Mutations in a nanobody designed against a GntR family regulator

The target was a GntR family transcriptional regulator from Castellaniella: MTDSDSARTGLASTGLASGTRTIVHDLRNKILDGILPPNLQLLQSEIAGQYGVSRIPVREALNQLKAEGLVTFKKNRGAFVASATLDELYESFDIRIALETYALRLAVPKYTADDLKELESIIDEYDESISPRAWRDLNLRFHLALYAPCARPRLLKLIEDNVLSNDRFVRTYVSLISGKTEPQKDHHKILDACAAGDVSLAVRILEDHINATRRALLNSNQELYSVHSGF

The starting nanobody, numbered sequentially along its chain, was: QVQLQESGGGLVQAGGSLRLSCAASGSISSLGQMTWYRQAPGKQREWVATMDANGGAFYASSVEGRFTLSRDNAKNTVYLQMNSLKPEDTAVYYCNLESIPGEYWGQGTQVTVSS

Predicted starting complex, target first:
Amino acid sequence: MTDSDSARTGLASTGLASGTRTIVHDLRNKILDGILPPNLQLLQSEIAGQYGVSRIPVREALNQLKAEGLVTFKKNRGAFVASATLDELYESFDIRIALETYALRLAVPKYTADDLKELESIIDEYDESISPRAWRDLNLRFHLALYAPCARPRLLKLIEDNVLSNDRFVRTYVSLISGKTEPQKDHHKILDACAAGDVSLAVRILEDHINATRRALLNSNQELYSVHSGF
Amino acid sequence: QVQLQESGGGLVQAGGSLRLSCAASGSISSLGQMTWYRQAPGKQREWVATMDANGGAFYASSVEGRFTLSRDNAKNTVYLQMNSLKPEDTAVYYCNLESIPGEYWGQGTQVTVSS
């Protein structure tokens, strides 16, 4: 075990004794990363076996995740990774477009050379990455970094919350279906428009990008999630 | 604790078929997200196919229609059926599992498709 992620490694190597907080953190990240997909049944005994613990800290962790909206309990069936309806997913993209295009309009005129360097750095890291998980994480980072210079803390918080709450439905699909190249082309186009100070073009490319992602996800929803959703 | 073992690679003529297996051992009562990657000489490792924990299957456009994932839960094994193989499918194929509590990789299996 190496120290490549030193903030996490010390706890992970000895952390099963630290109890419920470690389990919550790990399960939350796996749900948000799409490793535990929507509607997956979360069996307490199986999870306890995987972590080498009793069922008590697992039950406590699942209750905490329920309070966070990431887990639901179904009568007589136990715990499941929370899901969303097609209408809820569709609307989440409407909300994304409304908030993010407005934030980008405010941000582009305020970009400094340092802001553009940060965006370029994220794109460069994306080009060097070799895994779909890294692509998903960098894609999220890029989008949030685009808006940061807008200097509207309440707007940024709403954007971040909306993106994080729905990212897991997009995360695996965007990386696996679209591949690395298509999202990266859009990121380059957005950055070029931002660097040129062309607010209207940057906003239009962003909106088209978000809509293309929505169409790809929702058009494939029956095939990707039909066995899991249990409508 | 979890170990992944790929098998089923080999040499095959273009147009032929192979079935790769990725068997997980250790204390797993369910498979997580099982992914096949491949790496040709001198190229970056590329995504091939993924089976999620619910059994949903997803494919790269370069292999869709030719490759099929399947799963045997009793054996903790995911299979990649590769049909209509092309010389450009030549690569080392790696199996990846992302599960509770961790991420695991197999050692890889060589697939060589001759013209």

All structures and changes in binding were computed from predicted interfaces, not measured.

The first variant carried N54L in CDR2, where Asn54 had rested against target Pro37 and Leu40 and hydrogen-bonded to the Pro38 backbone. Applied to the starting design, N54L was predicted to favor binding. Leu54 gave up the hydrogen bond but contacted target Pro37, Asn39 and Leu40, while binder Pro101 left target Tyr51. This largely nonpolar loop patch probably suited leucine better than an amide. The variant became the reference, the design to which subsequent mutations were applied.

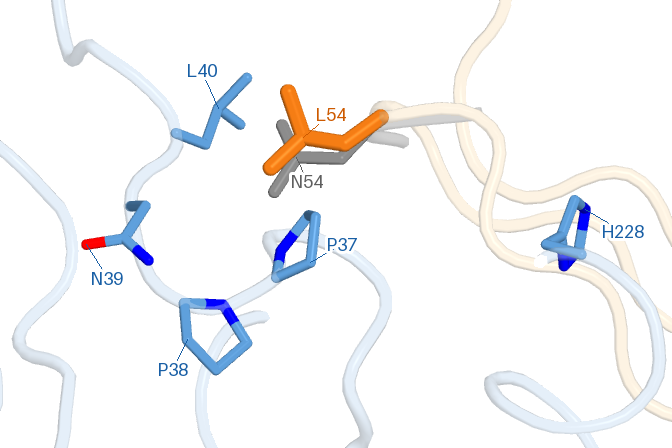
N54L beside target Pro37, Pro38, Asn39 and Leu40, with the old side chain gray, the new one orange and target residues blue. Here and below, any dashes link polar atoms that lie close in one sampled model; the description keeps to bonds found in a majority of the models.

Q33Y/A53W replaced Gln33 in CDR1, which touched target Ile35, and Ala53 in CDR2, which touched target Pro37. With this pair included, the binder was expected to underperform the reference by a wide margin. No reliable binding pose emerged. The aromatic rings may have crowded the target loop, although their effects were not separated.

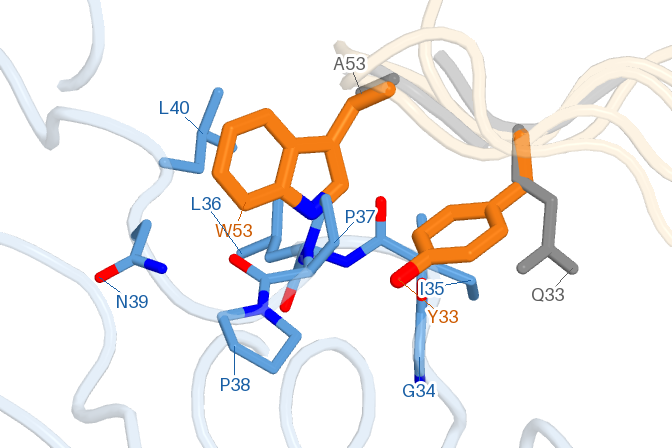
Q33Y/A53W laid onto the earlier pose, near target Ile35, Pro37 and Leu40.

M34V/A57L changed a CDR1 and a CDR2 residue, neither in consistent contact with the target. When these mutations were made, predicted binding stayed about level. The new side chains also made no lasting contact, which probably explained the result, although binder Pro101 regained target Tyr51. Neither mutation was kept.

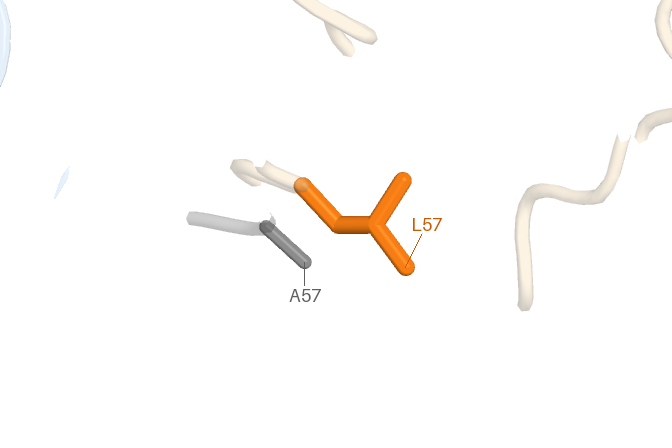
A57L, with no target residue close enough to be drawn.

A53F altered only the alanine lying against target Pro37. The prediction marked it as a heavy loss for binding, and the binder could not be placed with confidence. Together with the tryptophan variant, this suggested that position 53 had too little room for an aromatic ring.

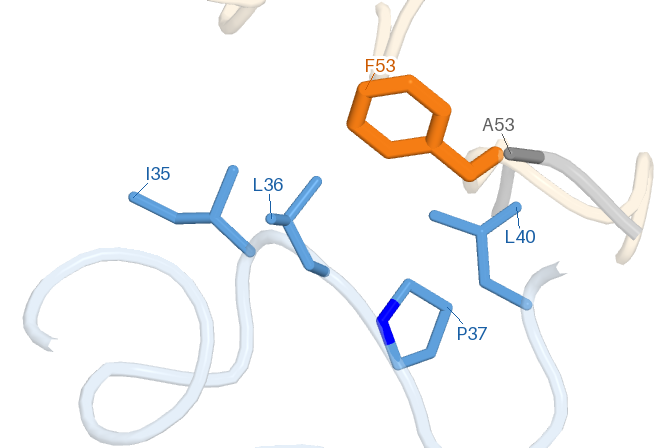
A53F beside target Ile35, Leu36, Pro37 and Leu40.

P101I replaced a CDR3 proline that contacted target Gln50. According to the prediction, it made the binder no better or worse at holding the target. Ile101 reached both Gln50 and Tyr51 on the target helix, but the added contact brought no evident benefit, and the reference was unchanged.

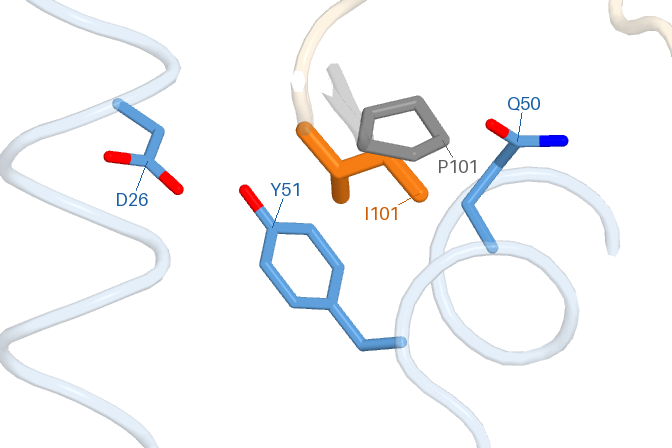
P101I near target Asp26, Gln50 and Tyr51, with the old binder laid onto the new pose.

Q33E introduced a negative charge where Gln33 met target Ile35. The modelled grip neither tightened nor loosened appreciably. Glu33 retained that contact and formed a salt bridge with target Arg171, a gain possibly offset by the cost of stripping water from the charges. The variant was set aside.

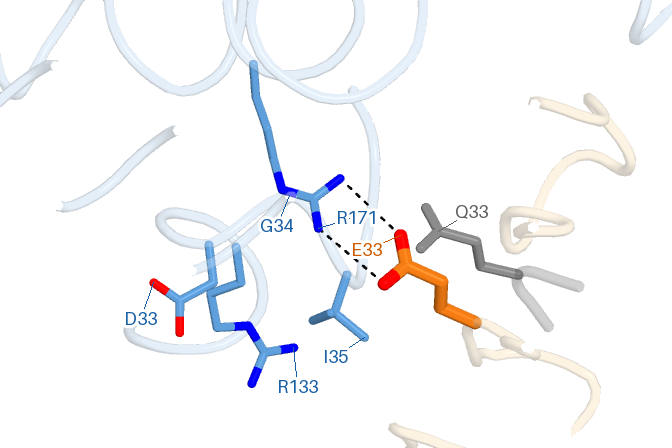
Q33E with target Ile35, Arg133 and Arg171.

I100T changed the CDR3 isoleucine nestled among target Leu27, Leu36, Gln50 and Tyr51. Applied to the reference, it was predicted to disfavor binding strongly, and no dependable pose was found. Threonine, being smaller and more polar, probably filled this mostly hydrophobic site poorly.

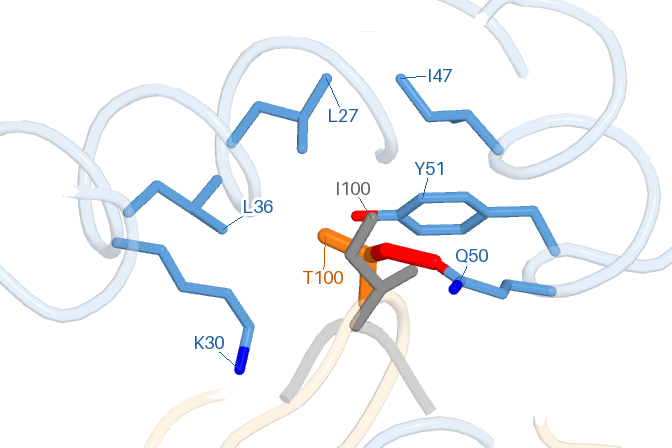
I100T among target Leu27, Leu36, Gln50 and Tyr51.

F58R/E98W replaced Phe58 in CDR2, which lay against target Tyr173 and Leu176, and Glu98 in CDR3, which touched target Ile35 and formed a salt bridge with Arg133. With both included, the binder was expected to fall far short of the reference. Its placement became uncertain. Loss of aromatic packing, loss of the charge pair, or both could have been responsible.

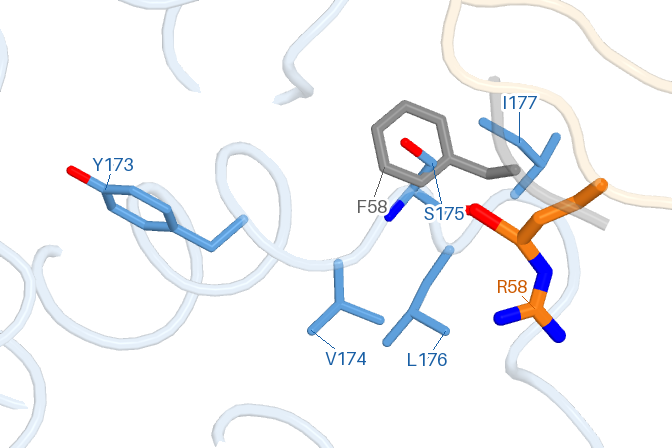
F58R near target Tyr173, Leu176 and Ile177.

D52N/G56L altered two CDR2 residues: Asp52 contacted target Pro37, and Gly56 had no steady partner. When both mutations were made, predicted binding went up. Asn52 only grazed target Pro37 and Thr172, whereas Leu56 packed against target Tyr173 and Leu224. Binder Tyr37, Ile100 and Pro101 also gained contacts with target Ser131, Lys30 and Tyr51, respectively. The leucine's new hydrophobic packing was a plausible cause, but neither mutation was tested alone. This variant became the reference.

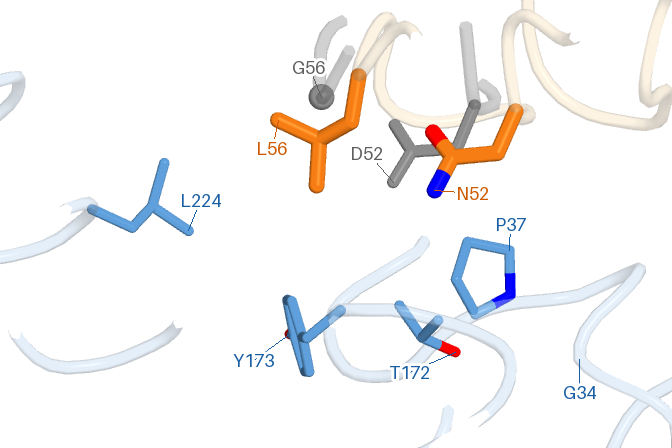
D52N/G56L with target Pro37, Thr172, Tyr173 and Leu224.

A53G/I100F removed the methyl group facing target Pro37 and Leu40 and enlarged the residue contacting target Leu27, Lys30, Ile47, Gln50 and Tyr51. The prediction marked the pair as a loss for binding. The pose shifted, with Gly53 forming a backbone-to-backbone hydrogen bond to target Asp33 and Phe100 exchanging target Leu27 for Leu36. Although new contacts appeared elsewhere, binder Ser30 and Leu31 lost target Glu46, and binder Tyr37 lost target Ser131. The rearrangement apparently cost more than it returned, and either mutation could have driven it.

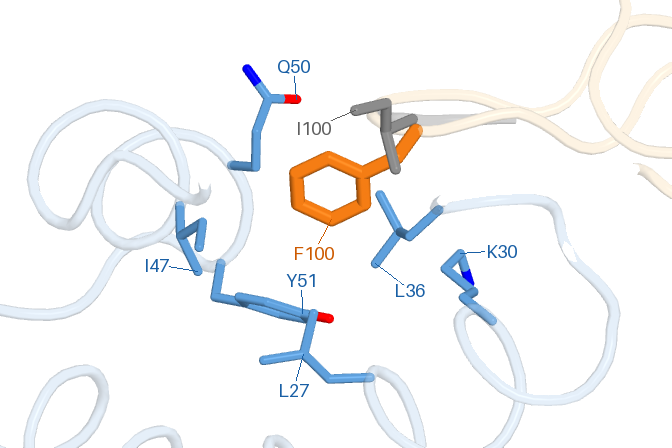
I100F among target Leu27, Lys30, Leu36, Ile47 and Tyr51, with the old binder laid onto the new pose.

F58I/P101N replaced the phenylalanine on target Tyr173 and Leu176 and the proline on target Gln50 and Tyr51. According to the prediction, it made the binder much worse at holding the target. No trustworthy complex was obtained. Both variants lacking Phe58 had now fared badly, hinting that its ring mattered, though each carried a second mutation.

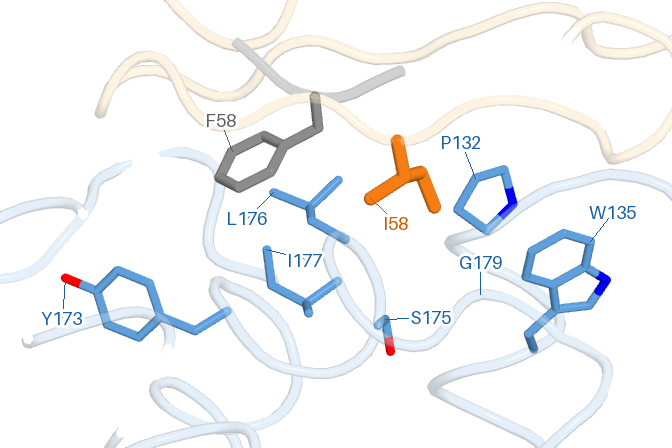
F58I near target Trp135, Tyr173, Leu176 and Ile177.

L54R placed a positive charge where Leu54 rested on target Pro37 and Leu40. The modelled grip loosened sharply. Arg54 still touched both residues, as well as target Asn39, so the contacts alone did not explain the drop. A charge against this nonpolar patch may have been costly, consistent with leucine also outperforming asparagine.

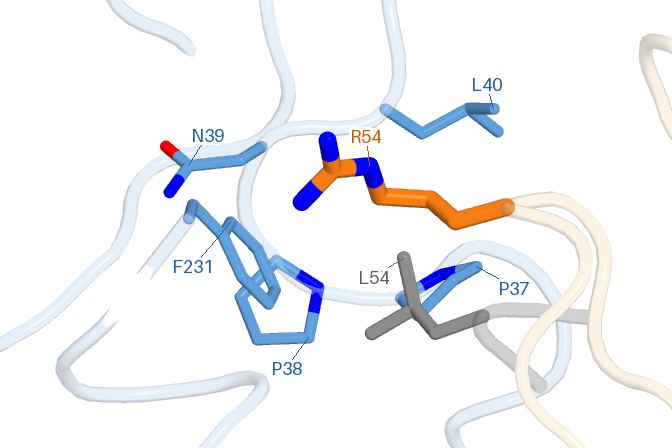
L54R beside target Pro37, Asn39 and Leu40.

I100T was then made in the updated reference, where Ile100 contacted target Leu27, Lys30, Ile47, Gln50 and Tyr51. In this background it again strongly disfavored predicted binding and left the pose unresolved. The added CDR2 packing evidently could not make up for a smaller, polar residue here.

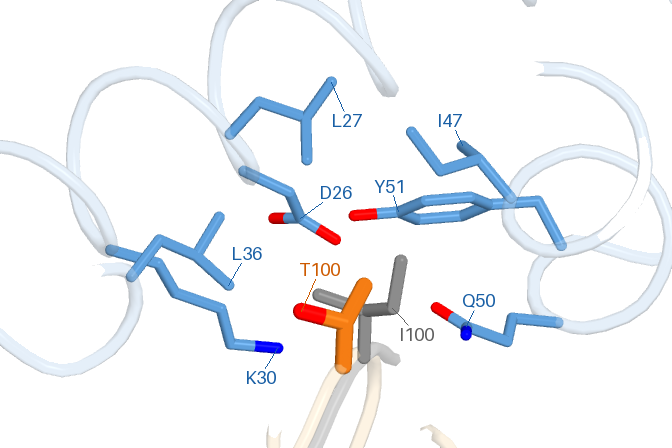
I100T among target Leu27, Lys30, Ile47, Gln50 and Tyr51.

Q33E/P101I combined two earlier mutations, at a glutamine now just brushing target Gly34 and Ile35 and a proline contacting target Gln50 and Tyr51. With both included, the binder was predicted to outbind the reference. Glu33 packed against target Ile35, and Ile101 kept the proline's partners. Binder Glu98 gained a salt bridge with target Lys30, while Ile100 traded that lysine for target Leu36, adjustments that may have supplied the benefit. Each mutation had been neutral alone before D52N/G56L, so the gain could have depended on their pairing or on the newer background. Both were kept.

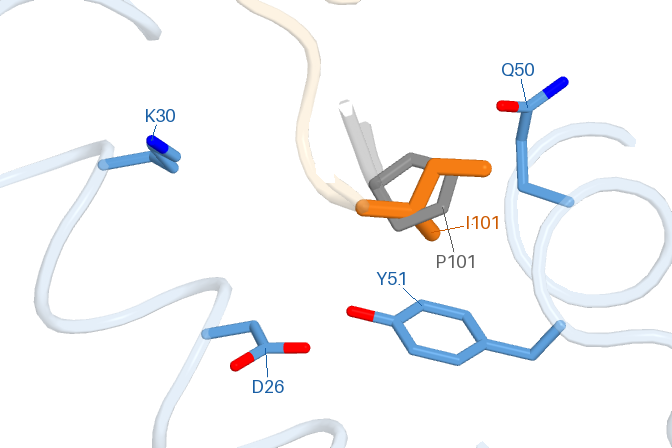
P101I near target Asp26, Lys30, Gln50 and Tyr51.

The best design overall, Q33E/D52N/N54L/G56L/P101I, was predicted to bind far better than the starting nanobody, with moderate confidence in its interface. Its sequence was: QVQLQESGGGLVQAGGSLRLSCAASGSISSLGEMTWYRQAPGKQREWVATMNALGLAFYASSVEGRFTLSRDNAKNTVYLQMNSLKPEDTAVYYCNLESIIGEYWGQGTQVTVSS

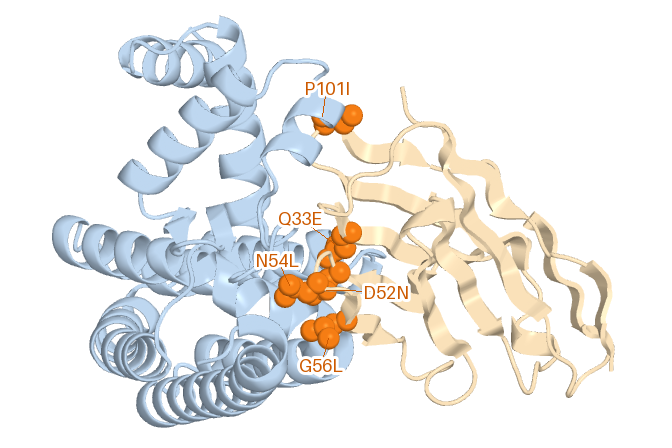
The final complex, with the target pale blue, the binder pale orange and side chains that differ from the start as orange spheres.

Overall, the predictions favored nonpolar side chains sized to their sites: Ile100 among target Leu27, Leu36, Ile47 and Tyr51, and a small Ala53 beside Leu54 on target Pro37 and Leu40. Leu56 on target Leu224, Phe58 on target Leu176 and Ile177, and Glu33 together with Ile101 were also favored, though only on the evidence of paired mutations. Polar contacts surrounded this packing, with binder Glu98 bridging target Lys30 and Arg133. Untested positions also lined the modelled interface, including Ser29 and Ser30 on target Glu46, Glu103 on target Arg133, and framework Trp47 on target Pro132 and Trp135. The predictions argued against aromatic bulk at binder position 53, arginine at 54 and threonine at 100, and, less certainly, against replacing Phe58 or Glu98.